Scientist: The target is the AMMECR1 domain-containing protein, or perhaps one domain of it. Its sequence: MRGGPAPEIPDVPGARLRRGAFVTVAVGGALRGCLGRILGDRPLGPVVRAMAAAAAREDPRFPPLAPEELPQLHVEVSVLDEPAALAAGEAARITIGRDGLLVRRGRASGLLLPQVAPDNGWGPEEFLAAACRKAGLGPDVWRDAGTEVFTFSADVFGE
The binder is a 92-residue minibinder. Its starting sequence: SFEEAEKIVKERFKELLEYAKKNKLSKREVLRLMAKLLEELEKKFGKKMMNEVLSEIYRNVKDFMKRFGGFDEDDDLYEAFQRGLDLYLYSR

Predicted complex (target, then binder):
């Protein structure tokens, strides 16, 4: 690639890559917006650009980003890697800080990004319990044979 | 009760989308209305049921939007609706 001048994540090397992505906006270290697309059914470049704009302006938990907030703005893009199955007895294989979790059972699903566990000081089983709660399930449901657990990593790009 | 909850949630979404289209609401306004509606429905059906219903709708969102009103993926309302589901289910 001869290199483009615009936002390059992942527009130049992996723009056609079809992966889920989340954009997190923080101001002064506090969460200010977080929007994403879990489905990897679209090219990554356009998804990231759309989610960044939306996280700044369209997250209903917050007013639209004001110009005076810009100097303290921090944007992170989390691009999700292919999930790998994790058996219930393999909880210790979760690498806190690197791995995110996807939990599915029947129609329910829950996803937690890799940074969530260290931000809360969780070990692997606490992280699994939290992912279950995210899916609306009991905290120990990840132990059941009918529950699918996946680990994934995310490439995080910040400014 | 999944089938009953799914039916009610879908009907409420159709009403919201019709209102948003008629009143030419912005994407932000649609997302805010969705957040309020989803909070109300979660109180009614519980977090587990809502997660199940919304995950199913999200998995089939293209079919849902096409059957409801012929929205395609480039429509602002389609985009806002899908983002509202993502926000509830998957965001931090």
């Amino acid at each position: 690639m001869r290199g483009g001048p615009a936002p390059e994540i992942p527009d130049v090397p992996g723009a056609r890559l079809r992966r889920g992505a989340f954009v997190t906006v923080a101001v002064g270290g506090a969460l200010r917006g977080c929007l994403g697309r879990i489905l990897g059914d679209r090219p990554l470049g356009p998804v990231v650009r759309a989610m960044a704009a939306a996280a700044a302006r369209e997250d209903p938990r917050f007013p639209p980003l004001a110009p005076e907030e810009l100097p303290q703005l921090h944007v992170e893009v989390s691009v999700l890697d292919e999930p790998a199955a994790l058996a219930a007895g393999e909880a210790a294989r979760i690498t806190i800080g690197r791995d995110g979790l996807l939990v599915r059972r029947g129609r329910a699903s829950g996803l937690l990004l890799p940074q969530v566990a260290p931000d809360n000081g969780w070990g692997p089983e606490e992280f699994l319990a939290a992912a279950c709660r995210k899916a609306g399930l009991g905290p120990d449901v990840w132990r059941d044979a009918g529950t699918e657990v996946f680990t994934f990593s995310a490439d995080v790009f910040g400014e | 009760s999944f089938e009953e909850a799914e039916k009610i949630v879908k009907e409420r979404f159709k009403e919201l989308l019709e209102y948003a289209k008629k009143n030419k609401l912005s994407k932000r306004e649609v997302l805010r209305l969705m957040a309020k509606l989803l909070e109300e429905l979660e109180k009614k059906f519980g977090k587990k049921m809502m997660n199940e219903v919304l995950s199913e709708i999200y998995r089939n969102v293209k079919d849902f939007m096409k059957r409801f009103g012929g929205f395609d993926e480039d429509d602002d309302l389609y985009e806002a609706f899908q983002r509202g589901l993502d926000l509830y289910l998957y965001s931090r």
How does that starting design sit on the target?

Colleague: It is a bundle of helices, and three of them do most of the work. On helix 2, K27 pairs its charge with the target's E58, R28 hydrogen-bonds to the backbone of the loop from R57 to F62, and L31 rests on E58 and P60. Helix 3 runs past the target's R107, A108 and S109 and the stretch from R133 to G136. Helix 4 lies along the target's strand residues C34 to R37 and the neighboring I38. F2, on helix 1, sits against R107. All of this is computed: the interfaces are models, and the binding effects are predictions scored from them, not measurements.

Scientist: The opening round makes two edits on helix 4: D to E at position 86 and Y to R at position 90. What are the old residues doing?

Colleague: D86 sits against the target's G36, and its side chain hydrogen-bonds to the backbone of I38. Y90 lies on the target's F22, I38 and L111 and hydrogen-bonds to S109. With both edits in, the design is a poorer predicted binder, so the start remains the incumbent. The model can't place either new side chain with confidence. A likely reason is that arginine brings charge, and loses an aromatic ring, where the target's surface is largely greasy.

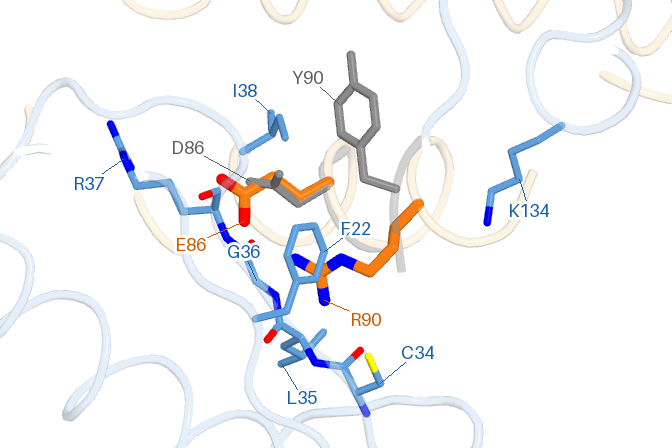
D to E at position 86 and Y to R at position 90, with the old side chains in gray, the new ones in orange and target residues including G36, I38 and K134 in blue; the variant is laid onto the earlier design's pose. The close-ups each come from a single predicted structure, whose polar contacts are dashed; the description keeps to bonds found in a majority of the models.

Scientist: The next round pairs N to Q at position 51, on helix 3, with S to I at position 91, near the end of helix 4.

Colleague: N51 hydrogen-bonds to the backbone of the target's S109 and K134 and touches A135. S91 offers only a hydrogen bond from its own backbone to K134. The pair comes out far ahead in the prediction and becomes the incumbent, so Q51 and I91 carry forward. Q51 now rests on K134 without those hydrogen bonds, while I91 covers the target's C34, L35 and G36. Nearby, Y58 trades its contact with I38 for a hydrogen bond to the backbone of L39. The gain probably owes something to isoleucine's greasy surface against C34 and L35, though the two edits are not separated.

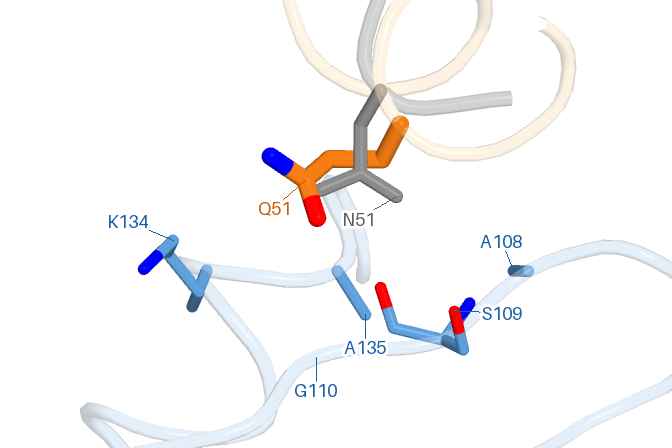
N to Q at position 51, near the target's S109, K134 and A135.

Scientist: Now three edits at once: K to R at position 48, E to R at position 73 and L to T at position 89.

Colleague: K48, on helix 3, lies against the target's G136 and L137. E73, in a loop, is near D41, which has the same charge, and its backbone hydrogen-bonds to R42. L89, on helix 4, also uses its backbone, bonding to K134. Predicted affinity is far lower, and the incumbent stands. None of the three new side chains has a position the model trusts, and the old contacts don't explain so large a drop.

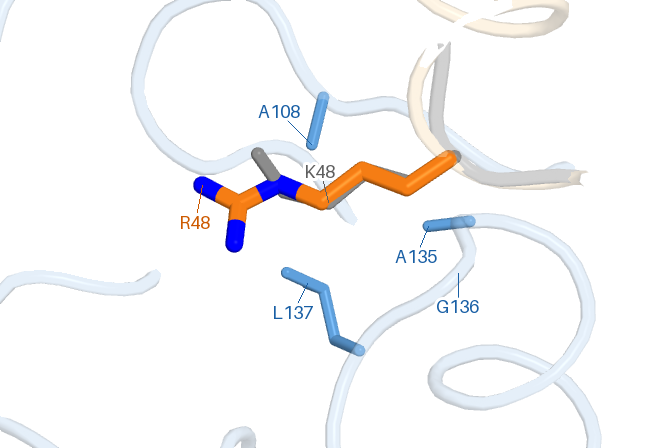
K to R at position 48, near the target's A108, A135, G136 and L137, with the variant laid onto the earlier design's pose.

Scientist: Then R to N at position 32, on helix 2, together with D to E at position 86 again.

Colleague: R32 rests on the target's P60. D86 now touches G36, R37 and I38 and keeps its hydrogen bond to the backbone of I38. The modelled interface deteriorates badly, and the incumbent is unchanged. Neither replacement settles into a clear position. Glutamate keeps the charge but is longer, which may not suit this spot; asparagine's share in the loss is unknown.

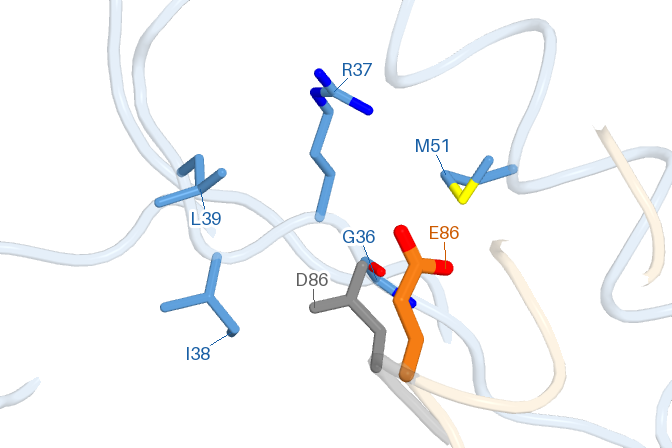
D to E at position 86, near the target's G36, R37 and I38.

Scientist: Next, two edits on helix 2: K to F at position 27 and L to T at position 31.

Colleague: K27 sits on the target's E58, and L31 on E58 and P60. This version is a much poorer predicted binder and is dropped. The model is unsure of both new side chains. Phenylalanine gives up the positive charge beside an acidic residue, and threonine is smaller and more polar than leucine, so either could plausibly hurt.

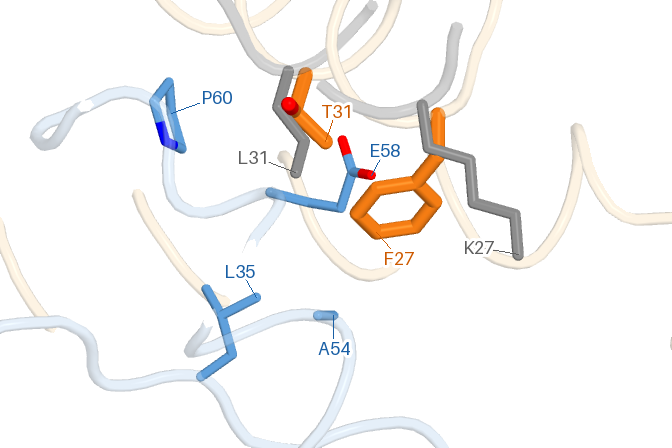
K to F at position 27 and L to T at position 31, near the target's E58 and P60.

Scientist: Position 27 comes up again, this time K to N, along with I to V at position 91.

Colleague: The incumbent's K27 touches the target's E58, and I91 covers C34, L35 and G36. The modelled interaction gets far weaker, so both edits are discarded. Here the new contacts are visible: N27 still touches E58 and hydrogen-bonds to it, while V91 reaches F22 and C34 but leaves L35 and G36. Y58 regains I38. Valine's smaller side chain may cover too little, and asparagine has no charge to offer E58.

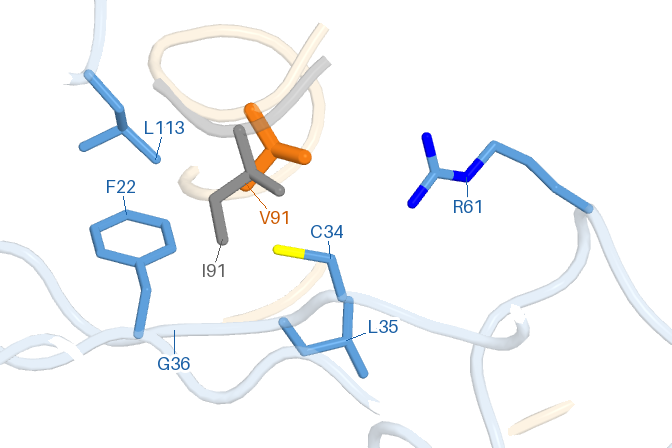
I to V at position 91, near the target's F22, C34, L35 and G36.

Scientist: Another triple: F to Y at position 2, L to F at position 31 and K to R at position 48.

Colleague: F2 sits on the target's R107, L31 on E58 and P60, and K48 on G136 and L137. The trio comes out behind in the prediction, by a plain margin, and the incumbent holds. Yet the contacts look respectable. Y2 stays on R107, F31 adds L35 to its old partners, and I91 gains I38; only R48 gives something up, losing L137. So the contacts don't account for the result, and a larger side chain touching more of the target is no guarantee of a better score.

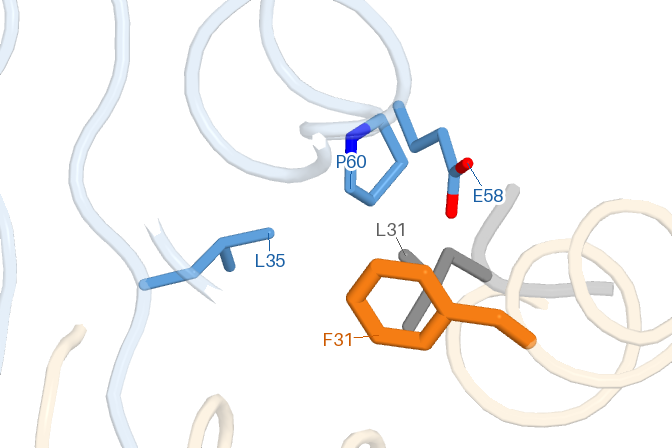
L to F at position 31, near the target's L35, E58 and P60.

Scientist: The following round changes F to K at position 2 and E to S at position 52.

Colleague: Both old residues meet the target's R107: F2 lies on it, and E52, on helix 3, touches it and A108. Predicted affinity falls a long way, and neither edit is kept. The model finds no dependable place for K2 or S52. Charge offers a reasonable explanation, since one edit puts a positive group near an arginine and the other removes a negative one.

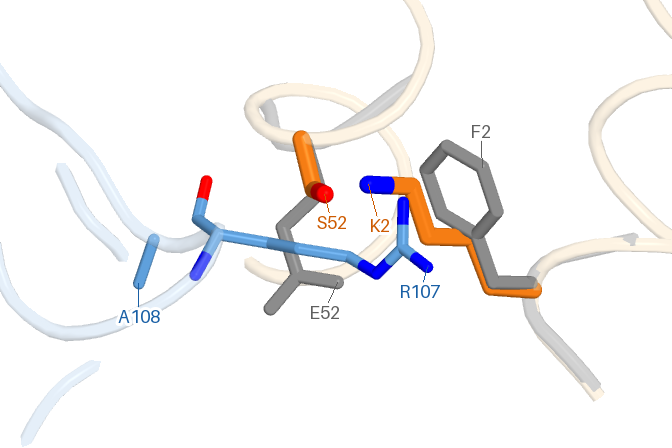
F to K at position 2 and E to S at position 52, near the target's R107 and A108, with the variant laid onto the earlier design's pose.

Scientist: What about two serines, Y to S at position 58 and I to S at position 91?

Colleague: Y58, on helix 3, touches the target's L39 and hydrogen-bonds to its backbone; I91 covers C34, L35 and G36. The double edit is a far poorer predicted binder, so the incumbent stays. Neither serine is placed with any certainty. Serine is small and polar, and probably can't replace the surface that either residue lays on the target.

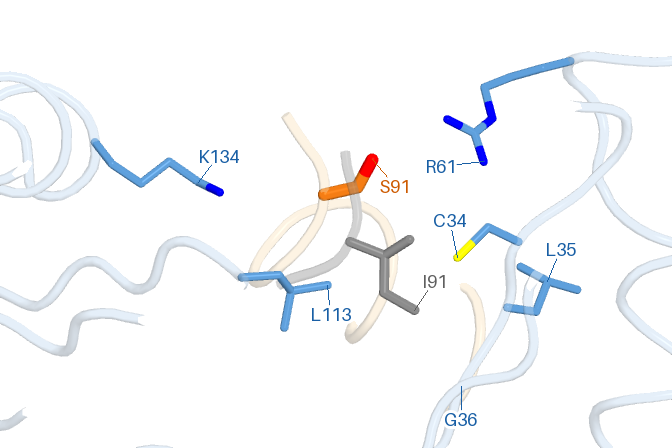
I to S at position 91, near the target's C34, L35 and G36, with the variant laid onto the earlier design's pose.

Scientist: Three more: E to D at position 3, Q to H at position 51 and I to T at position 91.

Colleague: E3 makes only marginal contact with the target's R107. Q51 rests on K134, and I91 on C34, L35 and G36. The modelled interface is much worse, and nothing carries over. All three new side chains are left without a reliable position. Threonine, more polar and smaller than isoleucine, is a plausible contributor, but the round can't single it out.

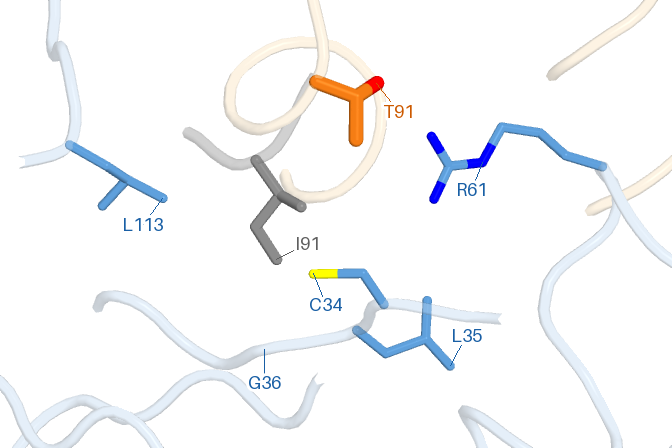
I to T at position 91, near the target's C34, L35 and G36.

Scientist: Next come two valines, K to V at position 48 and L to V at position 89.

Colleague: K48 lies along the target's G136 and L137, and L89's backbone hydrogen-bonds to K134. The prediction puts this pair far behind the incumbent, which remains in place. Neither valine gets a trustworthy position. Valine is shorter than lysine and may not reach as far over G136 and L137, but the contacts at 89 involve only the backbone and say little about its side chain.

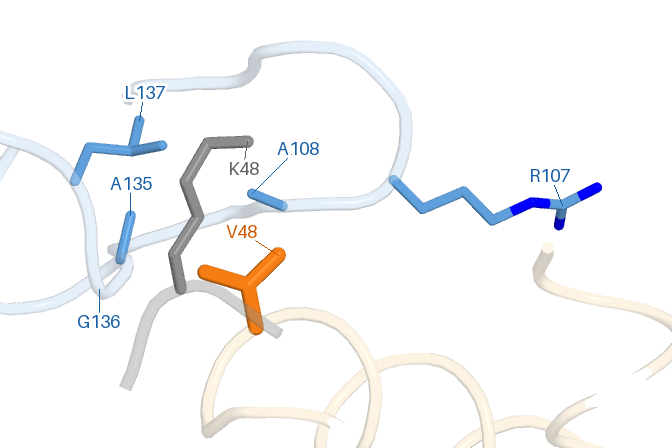
K to V at position 48, near the target's G136 and L137.

Scientist: Then K to I at position 27 and D to L at position 86.

Colleague: K27 sits on the target's E58. D86 touches G36, R37 and I38, with its hydrogen bond to the backbone of I38. The modelled interaction becomes far weaker, and the incumbent is kept. The model commits to no position for either newcomer. Both edits trade a charged side chain for a greasy one, which probably costs K27 its match with E58 and D86 its hydrogen bond.

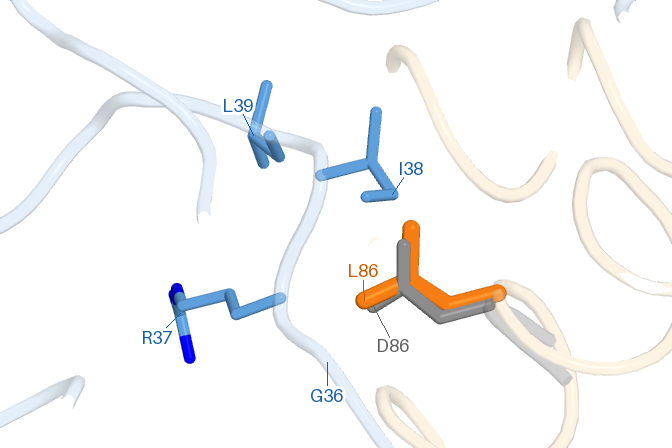
D to L at position 86, near the target's G36, R37, I38 and L39, with the variant laid onto the earlier design's pose.

Scientist: The next round also swaps charge for grease: R to V at position 32 and R to I at position 83.

Colleague: R32 rests on the target's P60. R83, on helix 4, touches M51 and A54 and forms a salt bridge with E58. This time the design is a better predicted binder, by a plain margin, and becomes the incumbent with V32 and I83 aboard. V32 stays on P60. I83 loses the salt bridge and A54 but keeps M51 and gains L35. Around them, R28 adds a hydrogen bond to the backbone of R57, Q82 touches R37 and Y90 touches L39, while Q51 leaves K134 and Y58 loses its hydrogen bond. Greasy side chains probably suit P60, L35 and M51, though the two edits share the credit.

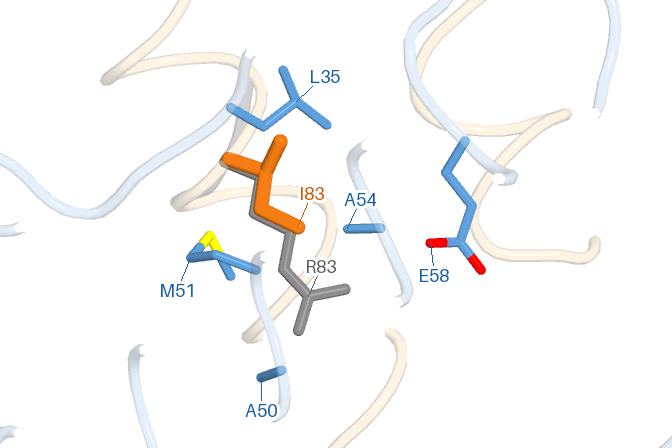
R to I at position 83, near the target's L35, M51, A54 and E58.

Scientist: Now K to D at position 47, on helix 3, and Y to L at position 90.

Colleague: K47 touches the target's K134, and Y90 lies on I38, L39 and L111. Predicted affinity is far lower, and the incumbent survives. The model can't say where D47 or L90 goes. By charge alone, aspartate near a lysine might look attractive, so that edit doesn't explain the drop. Leucine is greasy but lacks tyrosine's aromatic ring, which may matter more.

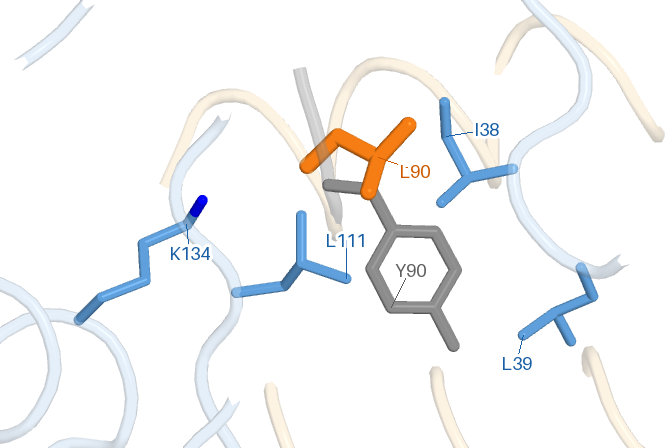
Y to L at position 90, near the target's I38, L39 and L111, with the variant laid onto the earlier design's pose.

Scientist: Then K to R at position 27, with R to L at position 59.

Colleague: K27 touches the target's E58 and forms a salt bridge with it; R59, on helix 3, has no steady contact with the target. The prediction hardly moves, so the incumbent stays as it is. R27 keeps both the touch and the salt bridge, and L59 only grazes L39. One positive side chain replacing another beside E58 fits that flat result.

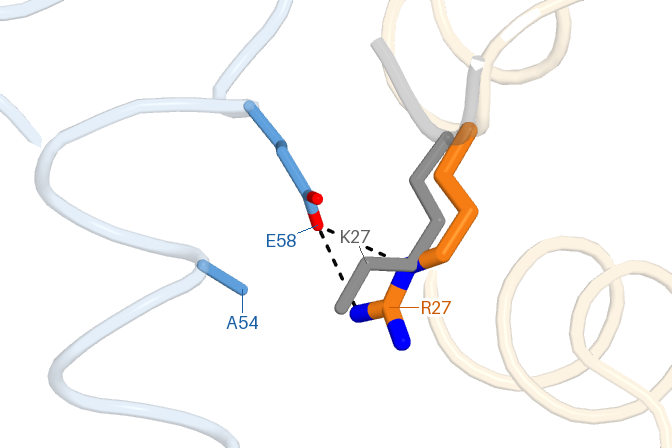
K to R at position 27, near the target's A54 and E58.

Scientist: R to L at position 59 returns in the next round, with V to I at position 61 and Y to F at position 90.

Colleague: Neither R59 nor V61, both on helix 3, has a steady contact with the target; Y90 lies on I38, L39 and L111. The modelled interface improves plainly, and all three edits enter the incumbent. L59 and I61 still make no steady contact. F90 keeps I38 and L111 but lets go of L39. Elsewhere, Q51 returns to K134 and Y58 recovers its hydrogen bond to the backbone of L39, while I91 leaves I38 and E79 sits near E58, a like charge. Phenylalanine keeps the ring and sheds a polar group in a greasy spot, which may help, but the credit can't be divided.

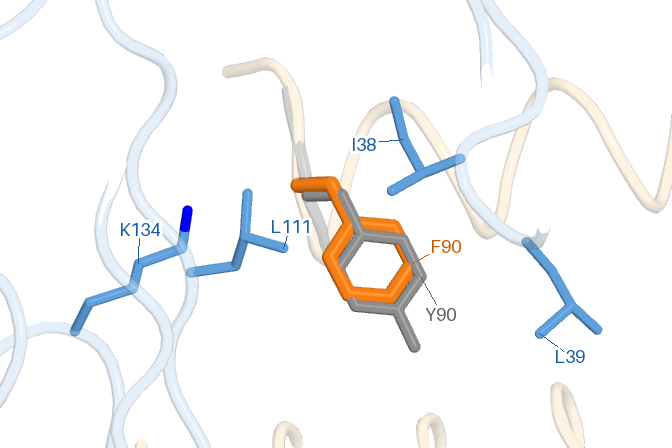
Y to F at position 90, near the target's I38, L39 and L111.

Scientist: So which design finishes on top?

Colleague: That one, the product of the last round. Against the start it carries V32, Q51, L59, I61, I83, F90 and I91, and it is a far better predicted binder.
Its sequence: SFEEAEKIVKERFKELLEYAKKNKLSKREVLVLMAKLLEELEKKFGKKMMQEVLSEIYLNIKDFMKRFGGFDEDDDLYEAFQIGLDLYLFIR

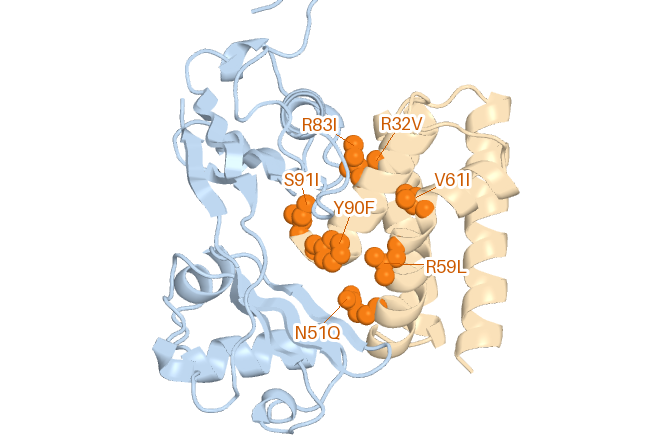
The whole final complex, with the target in pale blue, the binder in pale orange and the side chains that differ from the start as orange spheres.

Scientist: What does this target want from a binder, then?

Colleague: The predictions favor matching each patch in kind, with the caution that no edit was tried alone. Along the target's C34, L35 and G36, position 91 favors isoleucine; valine, threonine and serine all appear in versions that fall far behind. Position 90, facing I38 and L111, favors an aromatic ring, with phenylalanine in the best design and arginine and leucine in losing ones. Position 83 does well with isoleucine against L35 and M51, and position 32 with valine on P60.

Polar groups still matter where they have a partner. Beside the target's E58, position 27 favors a positive charge: arginine roughly holds level with lysine, while phenylalanine, asparagine and isoleucine all sit in much poorer versions. At position 86, aspartate bonds to the backbone of I38, and neither glutamate nor leucine appears in a winning round. Near R107, the predictions favor keeping F2 and E52 and avoiding added positive charge.

Scientist: And where is the evidence thinner?

Colleague: L31, K47, K48, Y58 and L89 are best left alone for now, since every round that changes one of them loses, always in company. Q51 arrives alongside I91, so its own value is unclear. L59 and I61 touch nothing steadily, so the contacts can't say what they add. Above all, the predictions warn against judging by contact alone: F31 touches more of the target than L31 does, and its round still loses.